Nanobody substitutions against a Bacillota DNA circulation N-terminal domain-containing protein

Target sequence: MDKLKYKTFVWPHNPTVYKEEYLREPQYYKGDDGEYYFDAMGDEKLTITGTGAFFGDDAFTQFKKLAKLFQETTPGNLEHPVWGIRYCYLTGLEMTQEPKDNYVSYRFTFTGAQTNGVVPR

Starting nanobody, numbered sequentially along the chain: QVQLVESGGGLVQPGGSLRLSCAASRSISNAIYLGWYRQAPGKERESVASHQIRRPDKYADSVKGRFTISRDNAKNTVYLQMNSLKPEDTAVYYCTTFLLDDEEPSWGQGTQVTVSS

In silico complex, binder last:
């Protein structure tokens, strides 16, 4: 499989830009001296963004499939042909240009859903 | 396909205000995209303002702070409030919508806005 997939939607052409960002934020406490000290690393946060376009007779149909998924409040599997599977919410979706005949330019954002019980060893 | 009719255009002095209306033939409450475009003579059509589901409204830099897109779902109407109008805003203004139930976006016929002294 060489195509990006989210739940039931399979990209007809993969996005031209796809970025996964993993971030942990340091946690600090304020000491009696008024200075901030490192306390811990926060939980890992995953944000995935991508851009691309749909072309042809079904361009708007394809975008509408994503728009319907965007209305759902449940997470699902985002399956990337190289990076593997991420359990995510679709948290952002937009057309990045005005609609044109047979063409939709888009941007999406996925936010990682918390998963139970995976402990690397 | 939804039918769209724009109104509210006209001649106005620089610094003036107009409110454009776009009456839709069906409900717009489930719209994926609501937008206003304009086309001046000899120029390409440009996006002016847009509303997309669960997104902040988006504006062209040339109108930001002066124009506001809004809607009244009860009246199936999209509005463009245009304040502090400039001669550069002279154009035909078009409404567009993309409803979830339609297969493709719809455009209106346009309304002329002329800003001159």
């Amino acid at each position: 499989m060489d195509k990006l997939k989210y739940k039931t939607f399979v990209w007809p052409h993969n996005p031209t830009v796809y970025k996964e960002e993993y971030l942990r934020e340091p946690q600090y406490y304020k000491g009696d001296d008024g200075e901030y000290y490192f306390d811990a690393m926060g939980d890992e946060k995953l944000t995935i963004t991508g851009t691309g376009a749909f072309f042809g007779d079904d361009a708007f149909t394809q975008f509408k499939k994503l728009a319907k998924l965007f209305q759902e409040t449940t997470p699902g599997n985002l399956e990337h042909p190289v990076w593997g599977i991420r359990y995510c919410y679709l948290t952002g979706l937009e057309m990045t240009q005005e609609p044109k005949d047979n063409y939709v330019s888009y941007r999406f954002t996925f936010t990682g859903a918390q998963t139970n019980g995976v402990v690397p060893r | 396909q939804v039918q769209l009719v724009e109104s509210g255009g006209g001649l106005v002095q620089p610094g003036g205000s107009l409110r454009l209306s776009c009456a839709a033939s069906r409900s717009i409450s489930n719209a994926i995209y609501l937008g206003w475009y304009r086309q001046a003579p000899g120029k390409e059509r440009e996006s002016v303002a847009s509303h997309q589901i669960r997104r902040p409204d988006k504006y062209a830099d040339s109108v930001k702070g002066r124009f506001t897109i809004s809607r009244d779902n009860a009246k199936n109407t999209v509005y463009l409030q245009m304040n502090s109008l400039k001669p550069e805003d002279t154009a035909v203004y078009y409404c567009t919508t993309f409803l979830l139930d339609d297969e493709e976006p719809s455009w209106g016929q346009g309304t002329q806005v002329t800003v001159s002294s």

All structures and outcomes here are computed predictions, and none has been tested by experiment.

What does I32->F do in the binder's CDR1? Predicted affinity rises, and the variant becomes the reference. Isoleucine rests against F63 and A67 on a target helix. Phenylalanine keeps both and extends to the target's F70, L93 and M95, so the larger ring probably fills the hydrophobic space between helix and strand more fully.

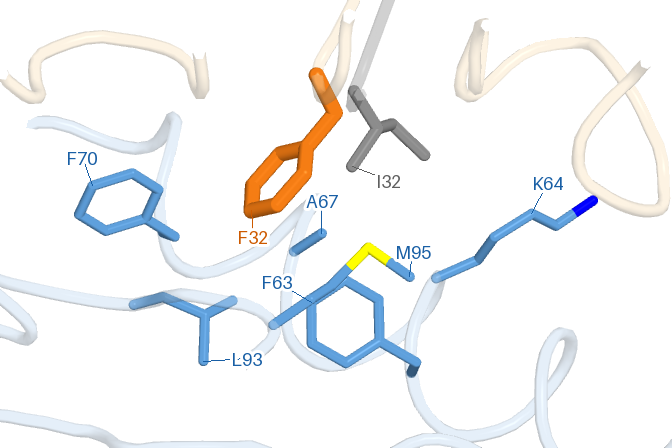
I32->F beside target F63, A67, F70, L93 and M95, with the old side chain gray, the new one orange and target residues blue. Throughout, dashed lines are the polar contacts of just the one model drawn; some don't hold up in repeat predictions, and the text doesn't count them.

What follows from I53->F and R54->K in CDR2, with E104->P in CDR3? The calculation favors the set, and all three are carried forward. Binder positions 53 and 54 stay against target F70, although lysine lacks arginine's hydrogen bond to its backbone, and proline gives up glutamate's contact with target F60. The binder's framework R45 now meets target E98 and K100. Aromatic contact with F70 may help, but no single substitution can be credited.

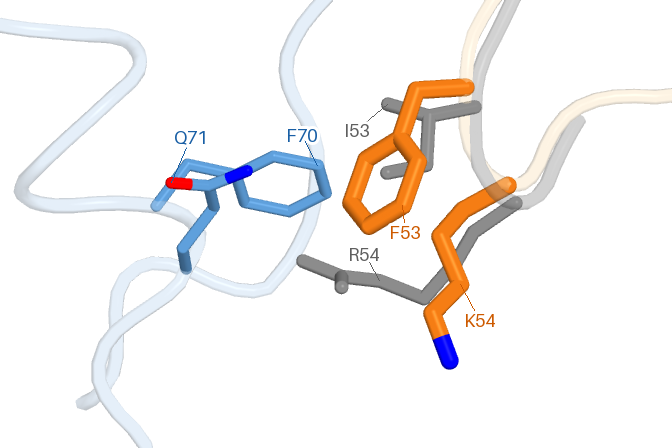
I53->F and R54->K near target F70 and Q71.

How does the binder fare with F32->I, F53->L and, in CDR3, L100->F? Predicted affinity falls. Isoleucine no longer reaches target L93, and leucine only grazes target F70 and Q71. The new ring at 100 spreads along the target helix from K64 to Q71, but apparently does not make up for the two rings removed.

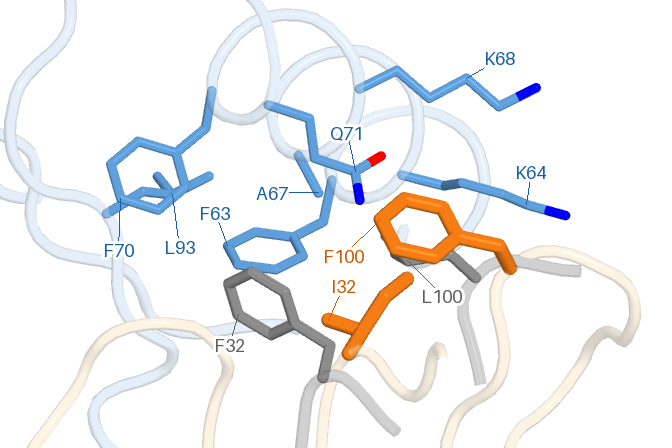
L100->F and F32->I with target F63, K64, A67, K68, F70, Q71 and L93.

What is the effect of D57->P in CDR2? It is predicted to destabilize the complex greatly. Neither residue holds a lasting contact with the target. Elsewhere, binder R45 leaves target E98 and K100, while binder K58 gains a salt bridge to target E94. Proline may distort the binder's backbone, but the contacts do not settle the cause.

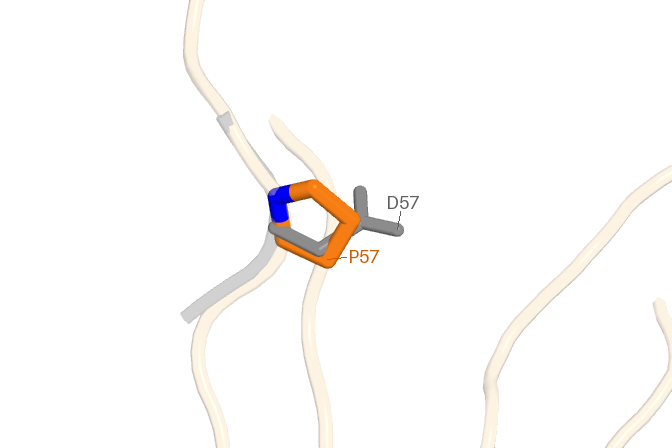
D57->P, with no target residue near enough to be drawn.

What about L100->W in CDR3? The calculation strongly disfavors it. Leucine lies against target A67, with its backbone hydrogen-bonded to target K64. Tryptophan adds target Q71 but loses that bond, and binder F32 parts from A67. Contacts around target E98 also rearrange, suggesting that the bulky ring shifts the binder's seating.

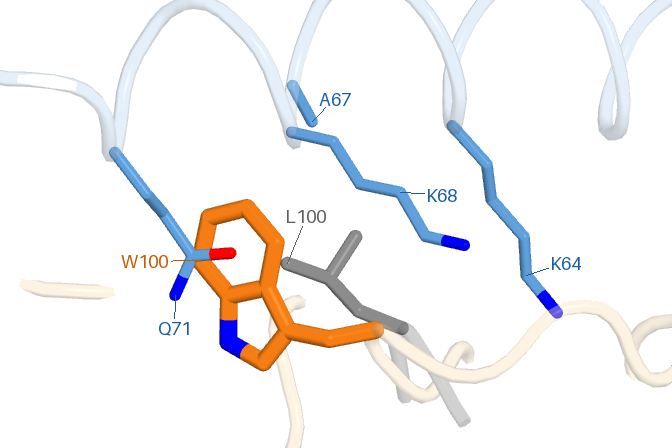
L100->W beside target K64, A67, K68 and Q71.

How does F32->I perform on its own? Predicted affinity falls sharply. Isoleucine retains target F63 and A67 but falls short of L93, and binder R45 loses its salt bridge to target E98. Hydrophobicity alone seems insufficient without the ring's reach. The milder fall when F53->L and L100->F accompany this substitution hints that they partly offset it.

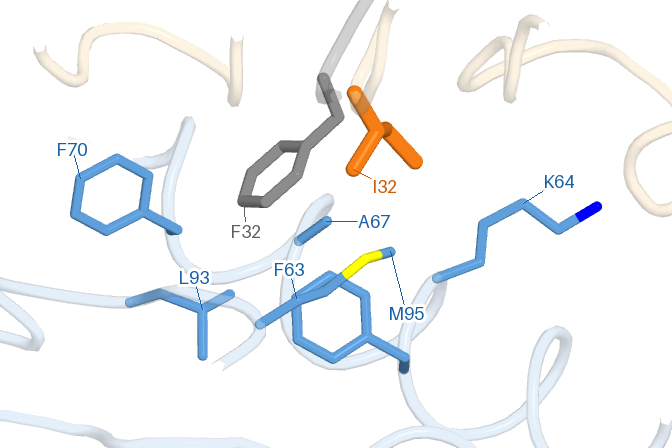
F32->I among target F63, K64, A67, F70, L93 and M95.

What comes of Y33->M in CDR1 with F98->W and E103->D in CDR3? The variant is heavily disfavored, and the calculation cannot place it reliably on the target. In the reference, binder Y33 lies against target M95, E98 and P99, binder F98 against target F60, F63 and M95, and binder E103 bonds to target T61 and K64. The set alters ring size, shape and charge reach together, so the cause cannot be isolated.

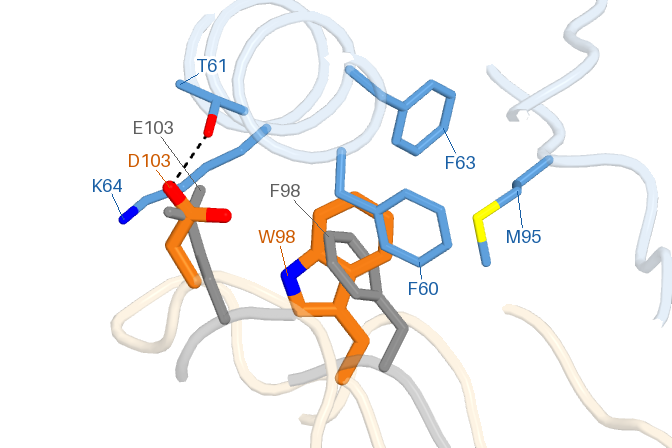
F98->W and E103->D near target F60, T61, F63, K64 and M95.

How does the calculation treat F32->D, R55->D in CDR2 and F98->V? It strongly disfavors them and finds no dependable binding arrangement. One aspartate replaces a ring that sat among hydrophobic target residues. The other replaces the arginine paired with target E94, setting like charges against each other. Valine shrinks the side chain that covered target F60, F63 and M95. Any of these could contribute.

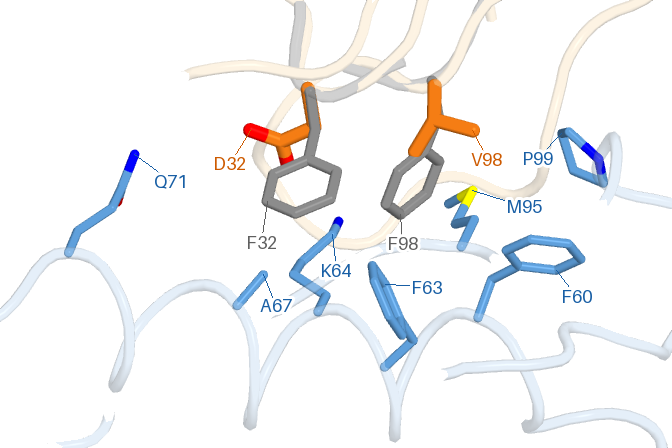
F32->D and F98->V, laid onto the reference's pose, near target F60, F63, K64, A67 and M95.

What happens with F32->M, K58->R in CDR2 and E103->D? Predicted affinity drops steeply. Methionine only brushes target L93, leaving F63 and A67. Arginine forms a salt bridge with target E98, where lysine had just fleeting contacts with E94 and T96, but binder R45 loses its own bridge to E98. Aspartate keeps the bridge to target K64 and loses the hydrogen bond to T61. The missing ring is a plausible cause, though not the only candidate.

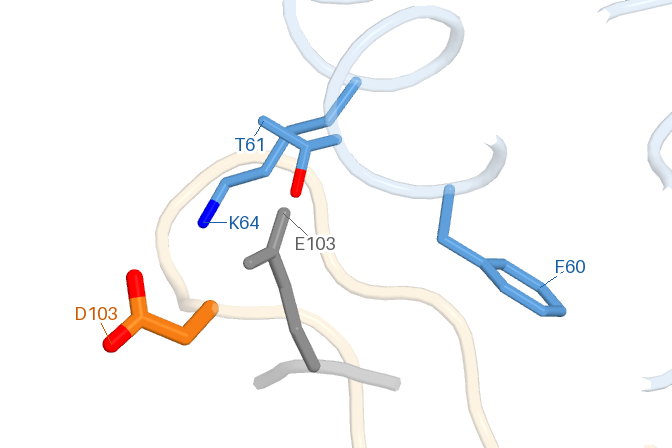
E103->D beside target F60, T61 and K64.

What does F53->R do in CDR2? The calculation disfavors it by a wide margin and gives no trustworthy placement. The binder's phenylalanine lies against target F70, and a flexible, charged side chain probably suits that nonpolar surface poorly.

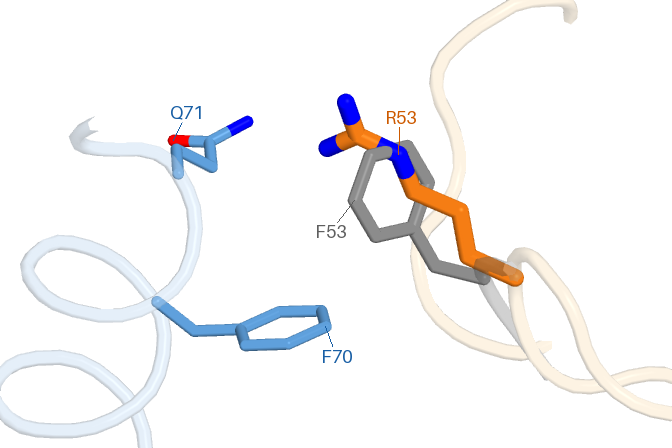
F53->R near target F70 and Q71.

How does D101->F in CDR3 compare with the reference? It is predicted to destabilize the complex. Aspartate has no persistent target contact, and phenylalanine merely skims target K64. The ring may be left exposed to solvent, where a charged group is better suited.

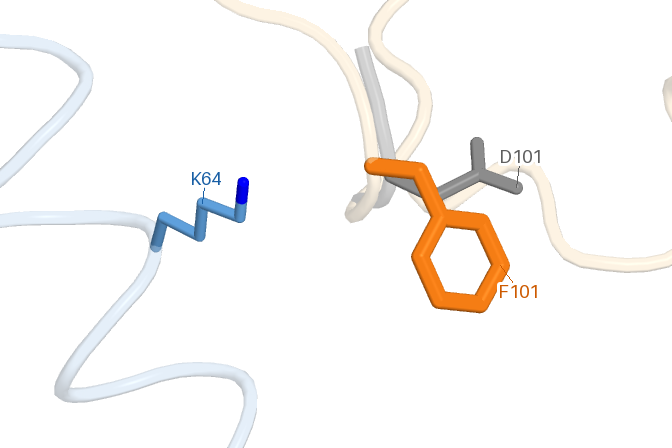
D101->F near target K64.

What is the result of P105->A in CDR3? Predicted affinity is essentially unchanged, and the reference stands. Alanine touches target F60 and P99 just as proline does. Binder P104 gains contact with F60, while binder E103 loses its bonds to target T61 and K64, so neither those bonds nor the ring at 105 appears essential.

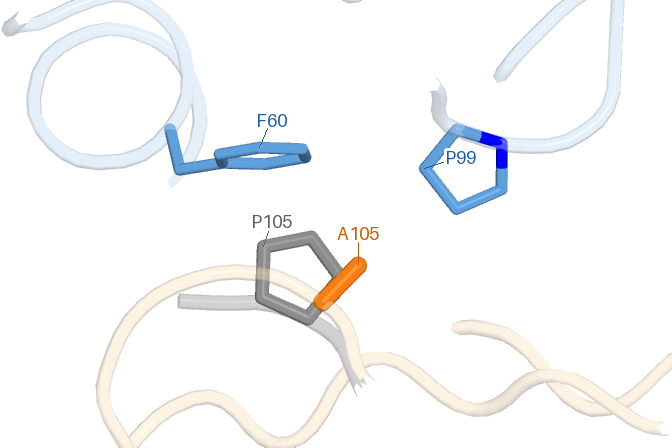
P105->A beside target F60 and P99.

What does L99->P do in CDR3? It is predicted to stabilize the complex, and this variant becomes the reference. Leucine has no lasting target contact, and proline only grazes target K64. Elsewhere, binder F32 gains target M95, binder Y33 gains target Q97, and binder K58 forms a salt bridge with target E94, although binder L100 leaves the helix. Proline may act indirectly, by holding CDR3 in a suitable shape.

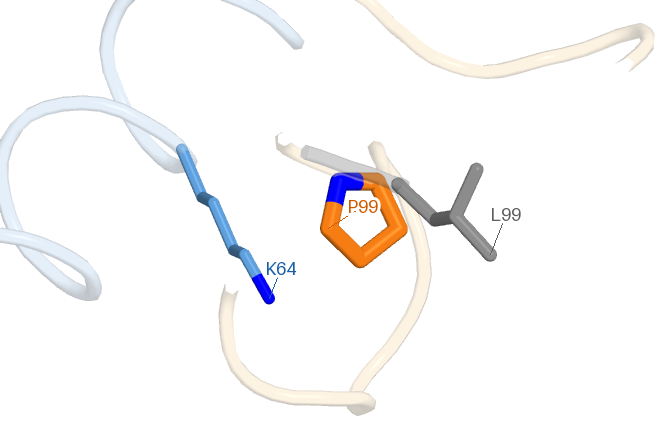
L99->P near target K64.

How does Y33->L fare in CDR1? Predicted affinity falls a long way. Tyrosine spans target M95 and the loop residues Q97, E98 and P99, whereas leucine retains only M95. Binder S47 also loses its hydrogen bond to target E98. Covering this loop seems to take a long, flat side chain.

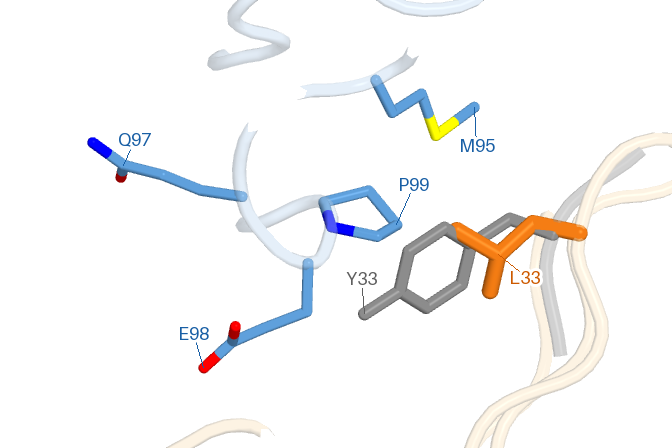
Y33->L beside target M95, Q97, E98 and P99.

What happens when F32->D is the only substitution? It is strongly disfavored, with no reliable model of the complex. The binder's ring sits among target F63, A67, L93 and M95. Aspartate would remove that contact and bury a charge, which probably explains why this change suffices to upset the prediction.

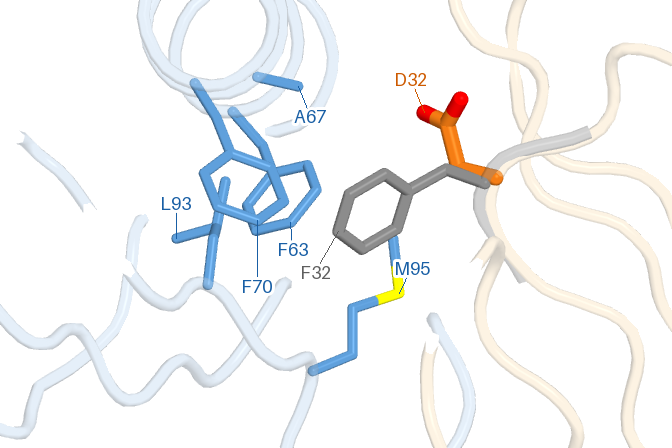
F32->D, laid onto the reference's pose, among target F63, A67, F70, L93 and M95.

And what of Y33->G? The complex is predicted to be much less stable. Glycine keeps only a faint contact with target M95 and none with Q97, E98 or P99, and binder W107 leaves target F60. As with leucine, the likely cost is the uncovered target loop.

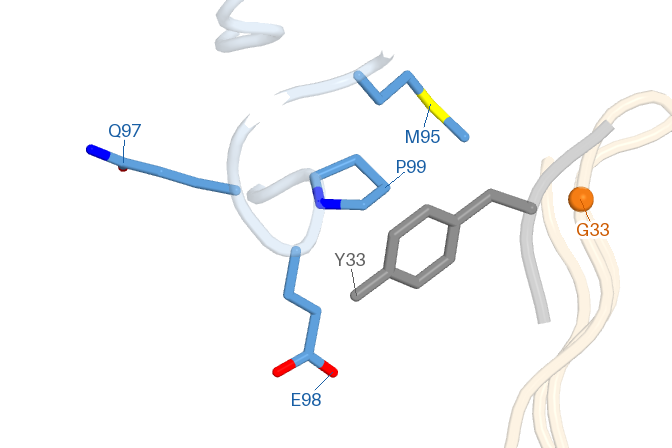
Y33->G near target M95, Q97, E98 and P99.

What does F98->M change in CDR3? Predicted affinity falls. Methionine preserves the contacts with target F60, K64, M95 and P99 but misses F63, and binder Y33 loses target Q97. A flexible chain probably fills this aromatic patch less well than a ring does.

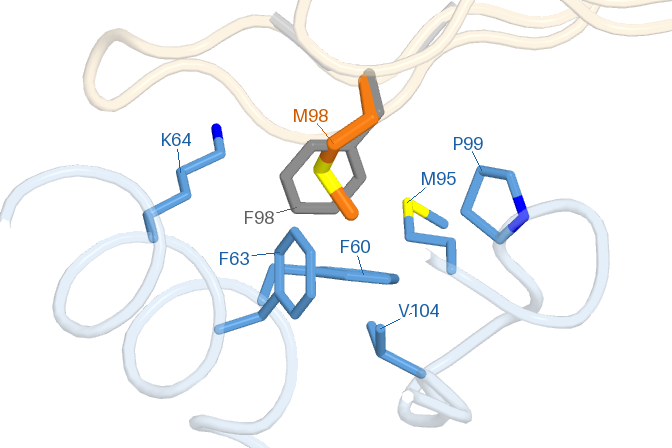
F98->M among target F60, F63, K64, M95, P99 and V104.

How does F32->Y compare? The calculation rates it about level with the reference, which is retained. Tyrosine keeps target F63, A67 and L93, trades M95 for F70, and adds a hydrogen bond to the backbone of L93. That bond may simply repay the cost of burying a hydroxyl group.

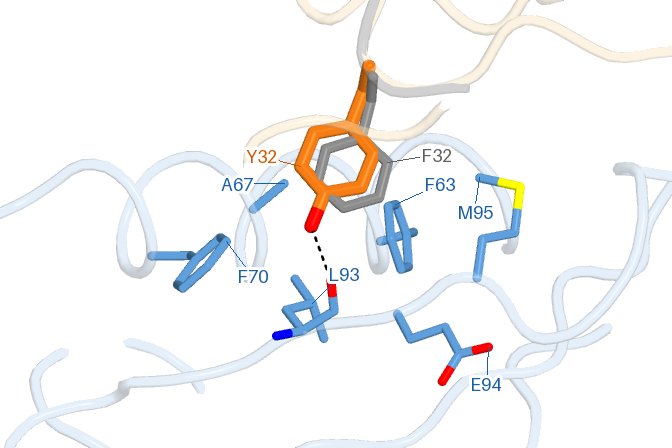
F32->Y among target F63, A67, F70, L93, E94 and M95.

The best design overall carries I32->F, I53->F, R54->K, L99->P and E104->P. Its predicted affinity is far above that of the starting nanobody, and its interface is modelled with confidence.

Final sequence: QVQLVESGGGLVQPGGSLRLSCAASRSISNAFYLGWYRQAPGKERESVASHQFKRPDKYADSVKGRFTISRDNAKNTVYLQMNSLKPEDTAVYYCTTFPLDDEPPSWGQGTQVTVSS

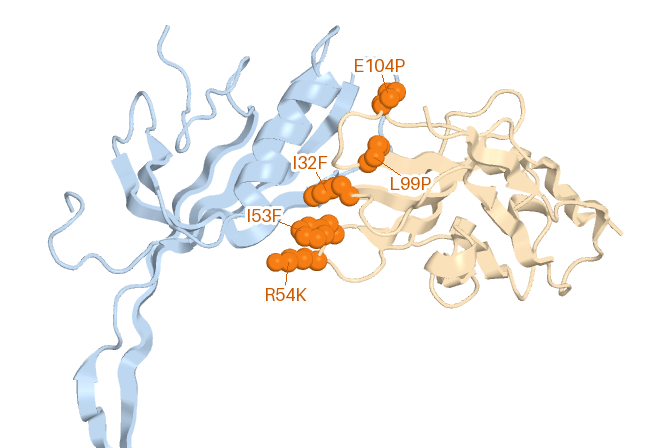
The whole final complex, with the target pale blue, the binder pale orange and side chains that differ from the start as orange spheres.

Against this target, the predictions favor aromatic side chains over the hydrophobic surface shared by its helix and strand. Binder position 32 does best with phenylalanine or tyrosine, reaching from target F63 and A67 to L93. Position 33 favors tyrosine across target M95 and the Q97 to P99 loop, position 98 favors phenylalanine against target F60 and F63, and position 53 suits phenylalanine beside target F70.

Around this core, the modelled binder meets target E94 with R55 and K58, and target E98 with R45 and S47, although these pairings are not tested singly. The calculation also favors proline at binder position 99 and tolerates alanine at 105. It disfavors charged residues at 32 or 53, smaller nonaromatic residues at 32, 33 or 98, tryptophan at 100, phenylalanine at 101 and proline at 57.